# Mutational analysis of a nanobody against a Vibrionaceae lipoprotein

The starting design is a 124-residue nanobody that meets its target, a Vibrionaceae lipoprotein, with all three complementarity-determining regions (CDRs).

Starting nanobody: DVQLVESGGGLVQPGGSLRLSCAYSGSNYRIKTMDWYRQAPGKERELVAGIGVTRTFYADSTNYADSVKGRFTISRDSAKNTVYLQMNSLKPEDTAVYYCNAKARRRGSDYNYWGQGTQVTVSS

Target: MLKRFALILSLTSSLTFACGLHQDTGFSLVTEPGSLEVFGNVITARQDDEFNNLNKPDHFRLFAIKAALAKPHPSKIEFNLFEAIKGHYSQVKLEKGVDVSGRDTLPTEEDLLLITELDVFDALATGTISWDHATLNGLVIINGPQDKREQLEDWLSDIFEG

Predicted starting complex, target first:
């Protein structure tokens, strides 16, 4: 009886255990340089309801983000996005309008990487917060070669003045 | 508008040290770089040290004139909007008025701002 209980728990836990083992291994924190500060700062800002978008689904956030990035600007540059809490990488491409798609390969030090979360980015896009607010409060960090970081920041600071 | 206020200049003996400060005041501008320049009597203003200002994990990018490398160190305190120039092993040739410069961006345009300068005199 005890062995059959262990087998039944093992079988049901094989589906939930595989999901749980995957969730446990999937709970390995994926990090980039500086992303842990962004992680903690975004959590604090969410608790204070700073973004006014708590219940907004991500596809609406992405729509607002893409609309803001689509405006003409002389400093536009393709970049990667790392969602510091979700541990997800995306690519932002500009060849046919603004495209945001998942990235399967890890970025290198030569890659331009914006580190934040989609609710922060949506709050920037809607004018709920400014780029200055986001940078001063550690809600965004840019990694990559210095010239590319400066170009991206020129673009984003211009369009997200609040 | 942006105002820059230098302090920390003075008279010092050769081999001595001084620390210059440049405090930024103003709002609605993004500071891109902060630099120290100096101008000796009868000479053109020259770059001494510069620091790039970008929110990143990596250390701020710094650059130095060859004549001050290893003796001067530029740093910043982002919480205080202040840039420092630590000047060690001072020489009579370092005697000059030292100026703080900020390149700042607003509404798609870059602007340069200058402080009024602080005198550094290295003399026996």
């Amino acid at each position: 009886m005890l062995k059959r209980f262990a087998l039944i728990l093992s079988l049901t836990s094989s589906l939930t255990f595989a999901c749980g083992l995957h969730q446990d291994t999937g709970f390995s924190l994926v990090t980039e340089p500086g992303s842990l500060e962004v992680f903690g700062n975004v959590i604090t800002a969410r608790q204070d309801d700073e973004f006014n978008n708590l219940n907004k689904p991500d596809h609406f956030r992405l729509f607002a983000i893409k609309a803001a990035l689509a405006k003409p600007h002389p400093s536009k540059i393709e970049f990667n996005l790392f969602e510091a809490i979700k541990g997800h990488y995306s690519q932002v491409k500009l060849e046919k309008g603004v495209d945001v798609s998942g990235r399967d390969t890890l970025p290198t030090e030569e890659d331009l990487l914006l580190i934040t979360e989609l609710d922060v980015f949506d709050a920037l896009a809607t004018g709920t917060i400014s780029w200055d607010h986001a940078t001063l409060n550690g809600l965004v960090i840019i990694n990559g070669p210095q010239d590319k970081r400066e170009q991206l920041e020129d673009w984003l600071s211009d369009i997200f003045e609040g | 508008d942006v105002q820059l206020v230098e302090s920390g200049g003075g008279l010092v003996q050769p081999g001595g040290s001084l620390r210059l400060s440049c405090a930024y005041s103003g709002s609605n501008y993004r500071i891109k770089t902060m630099d120290w320049y100096r101008q000796a009597p009868g000479k053109e203003r020259e770059l001494v040290a510069g620091i790039g200002v970008t929110r990143t994990f990596y250390a701020d990018s710094t650059n130095y004139a060859d004549s001050v490398k290893g003796r001067f160190t530029i740093s910043r305190d982002s919480a205080k909007n202040t840039v420092y120039l630590q000047m060690n092993s001072l020489k009579p040739e370092d005697t000059a008025v030292y100026y703080c410069n900020a390149k700042a961006r607003r509404r798609g345009s870059d602007y340069n701002y200058w402080g009024q300068g602080t005198q550094v005199t290295v003399s026996s």

Numbering is sequential along each chain, rather than by an antibody scheme. In the binder's CDR2, R55, T56, F57 and Y58 lie along target strand I141–N143 and the loop at target P33 and G34. Binder R30, K32 and R105 form salt bridges with an acidic target helix bearing E153, D154 and D158.

All structures and binding outcomes here are computational estimates, not measurements. Each variant mutates the parent sequence, meaning the best nanobody so far.

## 1. Y58T and R105I

Binder Y58 rests against target P33 and N143, while R105 in CDR3 pairs with target D154 and D158. The variant underperforms in silico and is set aside. It cannot be placed reliably on the target; losing the ring, the charge or both may be responsible.

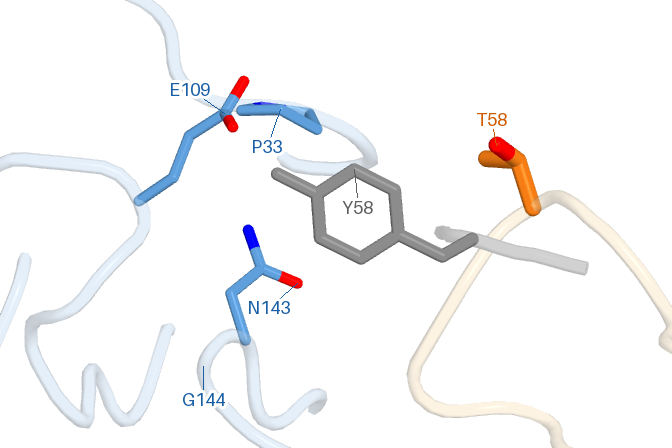
Y58T near target P33 and N143, with the old side chain gray, the new one orange and target residues blue. Only one of the repeated predictions is pictured each time, with dashes for its possible hydrogen bonds; the text follows the consensus of the predictions, so the two can differ.

## 2. R55F and T56M

R55 touches target I141 and shares a backbone hydrogen bond with target I142; T56 hydrogen-bonds to target I142 and N143. Predicted affinity is lower, and the parent sequence stands. No dependable binding mode emerges, possibly because the hydrophobic replacements disturb hydrogen bonding along the strand.

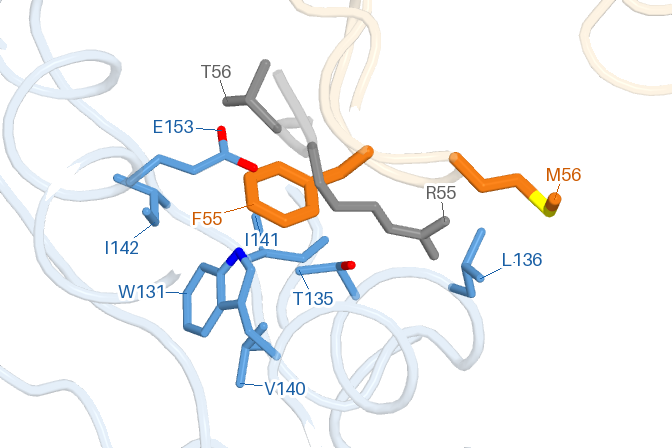
R55F and T56M beside target T135, I141 and I142.

## 3. F57Y and R105W

F57 lies against target P33 and G34, and R105 bridges target D154 and D158. The pair is predicted to be deleterious and is dropped. Its placement is uncertain. Tryptophan cannot form arginine's salt bridges, although tyrosine's added hydroxyl might also contribute.

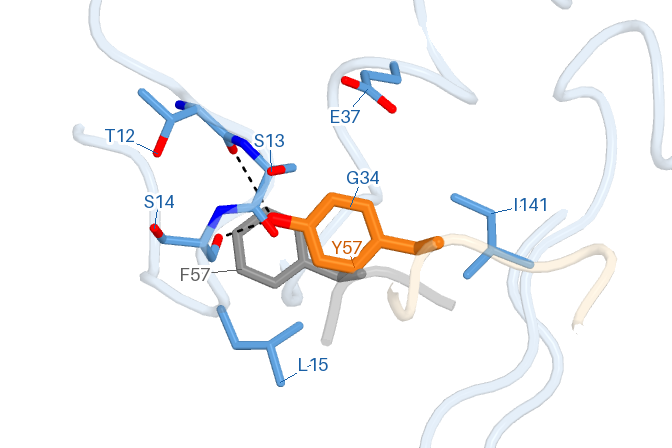
F57Y with target G34, E37 and I141.

## 4. G108E

G108 in CDR3 hydrogen-bonds through its backbone to target D158. This variant is predicted to bind more tightly and becomes the parent sequence. The glutamate leans against target D158, and binder R55 gains a hydrogen bond to target T135. These contacts may outweigh repulsion between the neighbouring acids, but they do not clearly explain the gain.

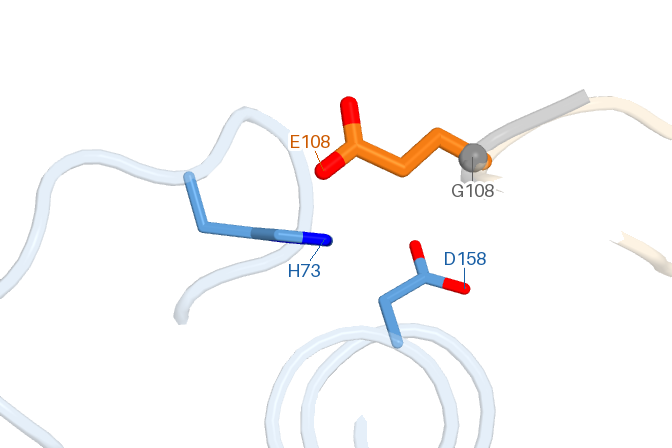
G108E with target H73 and D158.

## 5. R105Y and R106W

R105 forms salt bridges with target D154 and D158, whereas R106 only grazes target E161. The modelled interaction gets much weaker, and neither mutation is kept. No reliable complex is obtained. Removing two positive charges near an acidic surface is a plausible cause, though their effects cannot be separated.

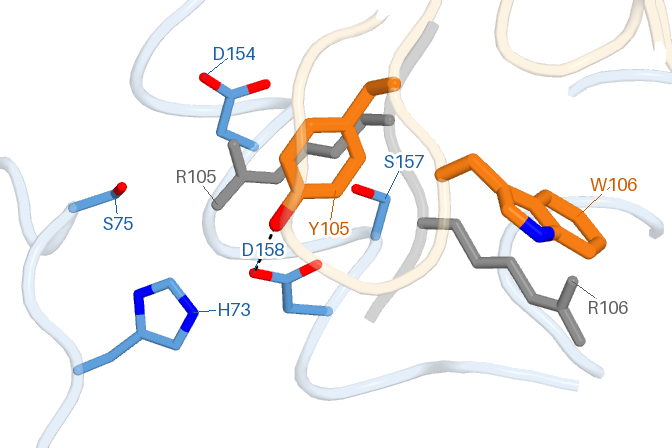
R105Y and R106W near target D154, S157 and D158.

## 6. R30N

R30 in CDR1 pairs with target E153 and D154 and hydrogen-bonds to target S157. Predicted affinity is far lower, so arginine stays. The variant has no well-defined placement, suggesting that a short, neutral amide cannot replace arginine's reach and charge.

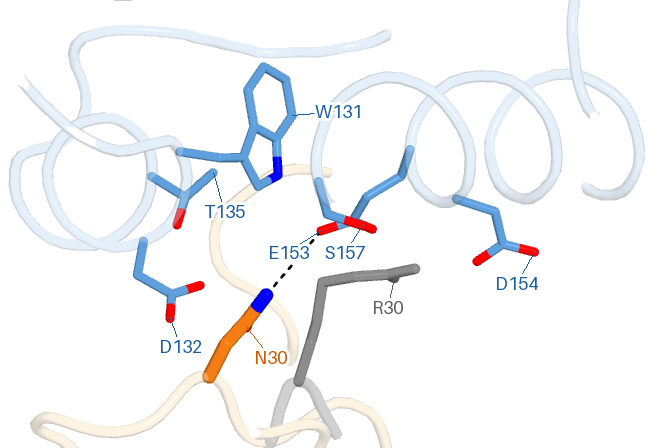
R30N facing target E153, D154 and S157.

## 7. T54L and Y58W

In CDR2, T54 only brushes target E153, and Y58 rests on target P33. The variant outperforms the parent sequence in silico, and both mutations join G108E. L54 now sits against target E153, while W58 spreads across target P33, G34, E37 and I141. Binder F57 and S61 also settle against target Q146. Broader packing probably helps, but neither mutation can be credited alone.

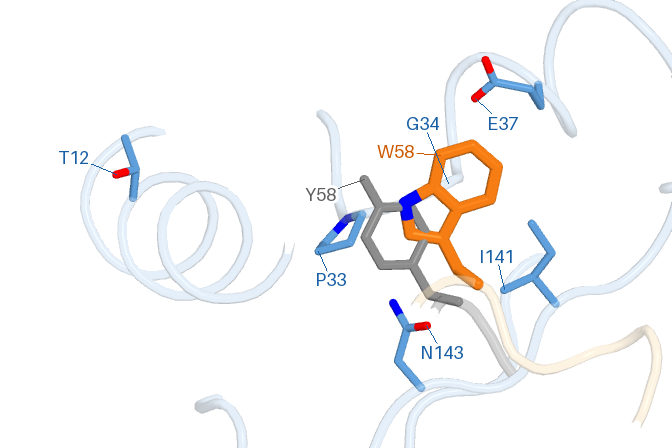
Y58W among target P33, G34, E37 and I141.

## 8. R105P

R105 still bridges target D154 and D158. Proline is predicted to be strongly deleterious and is rejected. The binding geometry is unresolved, but proline removes the charge and restricts the backbone, so it may also distort CDR3.

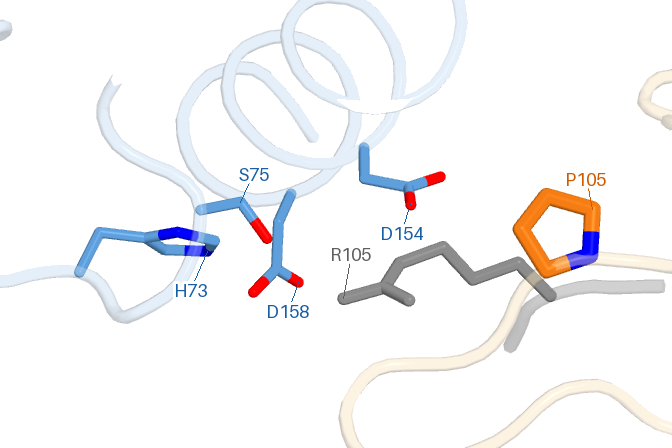
R105P with target D154 and D158.

## 9. W58P and E108G

W58 covers target P33, G34, E37 and I141, and E108 touches target D158. The variant is predicted to bind more weakly, leaving the parent sequence unchanged. Both replacements make only marginal contact, and binder F57 and S61 lose their packing against target Q146. Reduced surface contact is the likely cost.

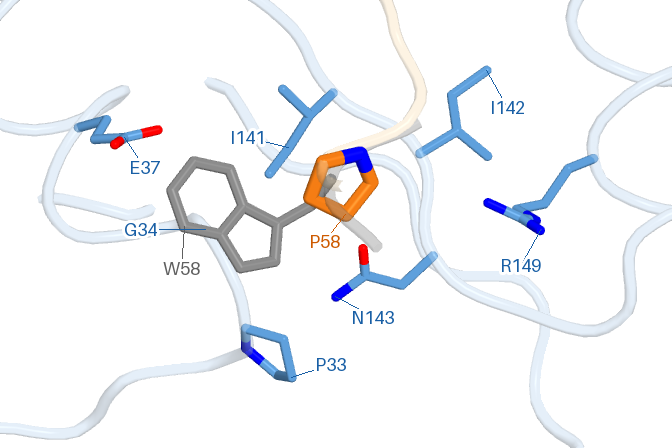
W58P near target P33, G34, E37 and I141.

## 10. L54N

L54 lies against target E153. With asparagine the modelled interaction gets weaker, so leucine is retained. N54 hydrogen-bonds to that glutamate, but binder K103 loses a salt bridge to target E150, and packing at target Q146 is lost. The new polar bond apparently does not repay these losses.

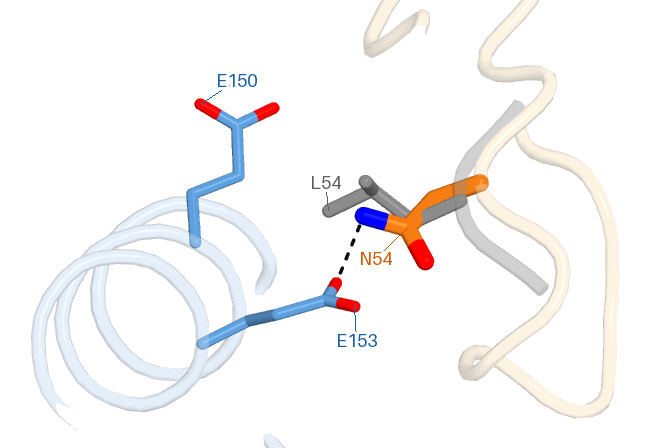
L54N beside target E150 and E153.

## 11. R30L

In the current parent sequence, R30 forms a salt bridge with target E153 and a hydrogen bond with target S157. The variant underperforms severely in silico and is discarded. No trustworthy arrangement is found. Leucine's side chain can make neither bond, and together with R30N this suggests that the charge matters.

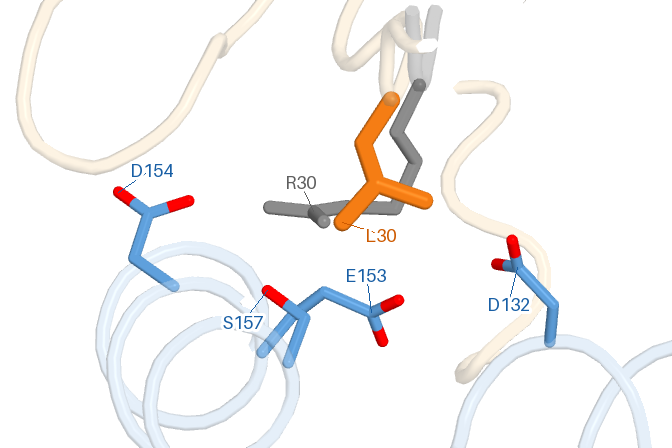
R30L laid onto the earlier design's pose, with target E153, D154 and S157.

## 12. G52A

G52 in CDR2 scarcely reaches target Q146. Predicted affinity is lower with alanine, and glycine remains. A52 is equally peripheral, but packing is lost between binder W58 and target I141, and between binder S61 and target Q146. The added methyl may act indirectly by shifting the loop.

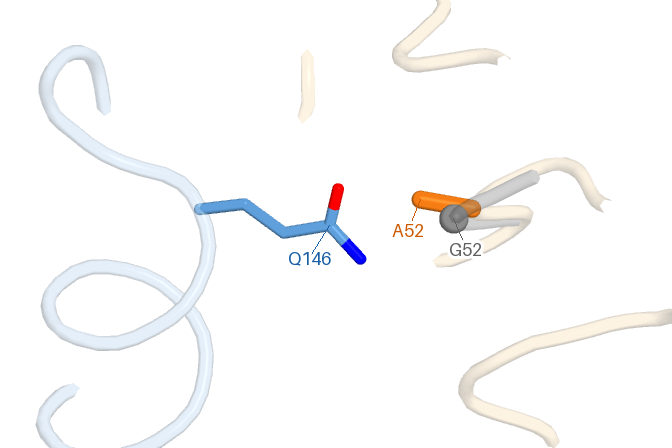
G52A near target Q146.

## 13. K32R and R105Y

K32 in CDR1 pairs with target D154, and R105 with target D154 and D158. The combination is predicted to be deleterious and is not adopted. R32 keeps its salt bridge and also touches target E150. Y105 contacts both aspartates, hydrogen-bonding to target D158, while binder K103 loses its bridge to target E150. Neutral contacts seem a poor substitute for ion pairs here, although neither mutation is isolated.

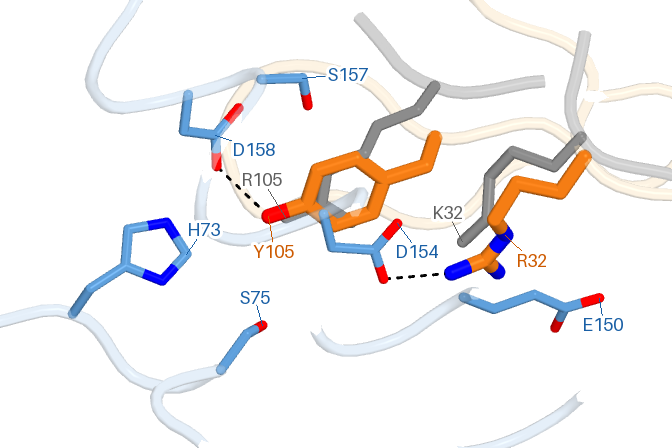
R105Y and K32R with target E150, D154 and D158.

## 14. R30F and K103P

R30 engages target E153 and S157, and K103 in CDR3 pairs with target E150. The variant is predicted to bind far more weakly and is not carried forward. Neither new residue holds a stable contact, and the nanobody shifts, with binder R55 losing its hold on target T135. Lost charge pairing probably contributes, as may proline's rigidity.

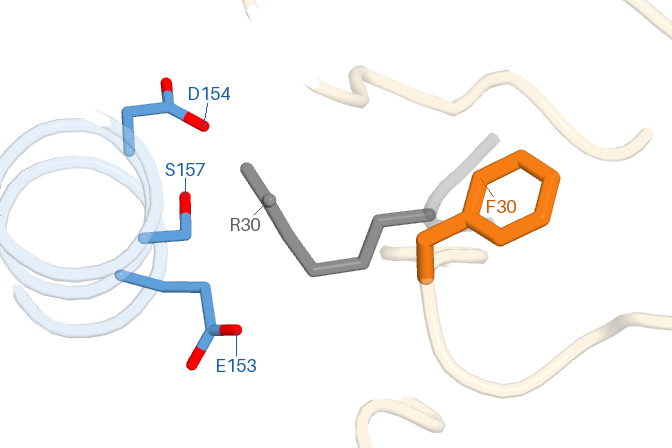
R30F with target E153, D154 and S157.

## 15. M34I and A59V

M34 in CDR1 has no persistent target contact, while the backbone of A59 in CDR2 hydrogen-bonds to target R149. The modelled interaction gets stronger, and both mutations are kept. I34 still lacks a stable contact and V59 keeps the same bond, so the contacts do not explain the gain. The β-branched side chains might help to shape the loops.

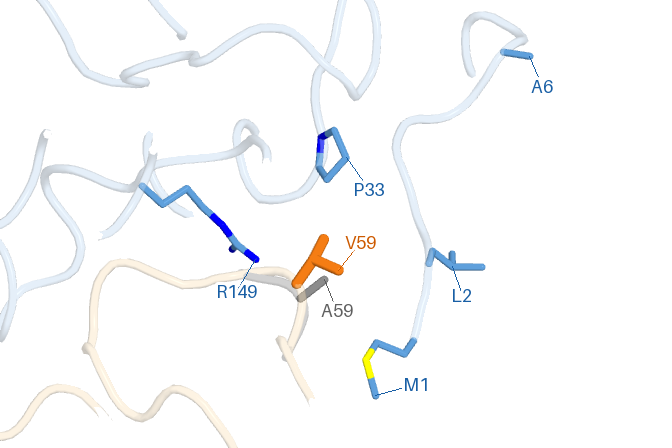
A59V near target P33 and R149.

## The resulting design and the target's preferences

The best design carries M34I, T54L, Y58W, A59V and G108E. It far outperforms the starting design in silico, and its interface is predicted with confidence.

Final nanobody: DVQLVESGGGLVQPGGSLRLSCAYSGSNYRIKTIDWYRQAPGKERELVAGIGVLRTFWVDSTNYADSVKGRFTISRDSAKNTVYLQMNSLKPEDTAVYYCNAKARRRESDYNYWGQGTQVTVSS

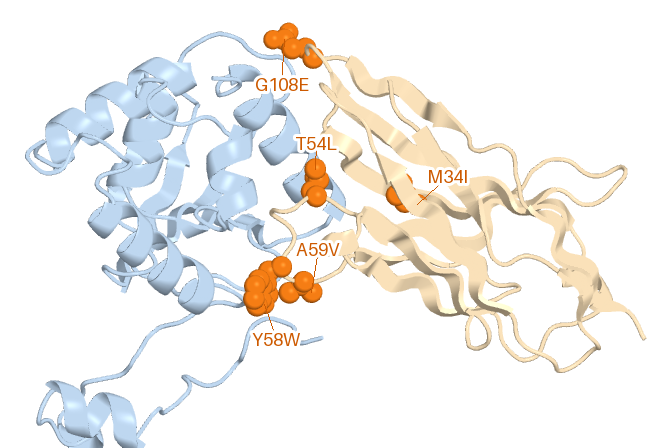
The final complex, with the target pale blue, the binder pale orange and side chains that differ from the start as orange spheres.

The predictions favor long, positively charged side chains facing the acidic target helix from E150 to D158. The evidence is clearest for binder R30, and every variant replacing R105 also fares worse. Binder K32 and K103 add salt bridges, though neither is varied alone. Binder E108 is an exception, preferred to glycine despite lying beside target D158.

In CDR2, the predictions favor hydrophobic bulk around preserved hydrogen bonds. Binder L54 lies against target E153, and the broad ring of W58 covers target P33, G34, E37 and I141. Between them, binder R55 hydrogen-bonds to target T135, T56 pairs its backbone with target I142, and F57 now rests against target Q146 and R149. Binder I34 and V59 are supported only as a pair.

The predictions argue against neutralizing the binder's basic anchors, enlarging G52, exchanging L54 for a polar amide, or introducing proline at the contact positions tested.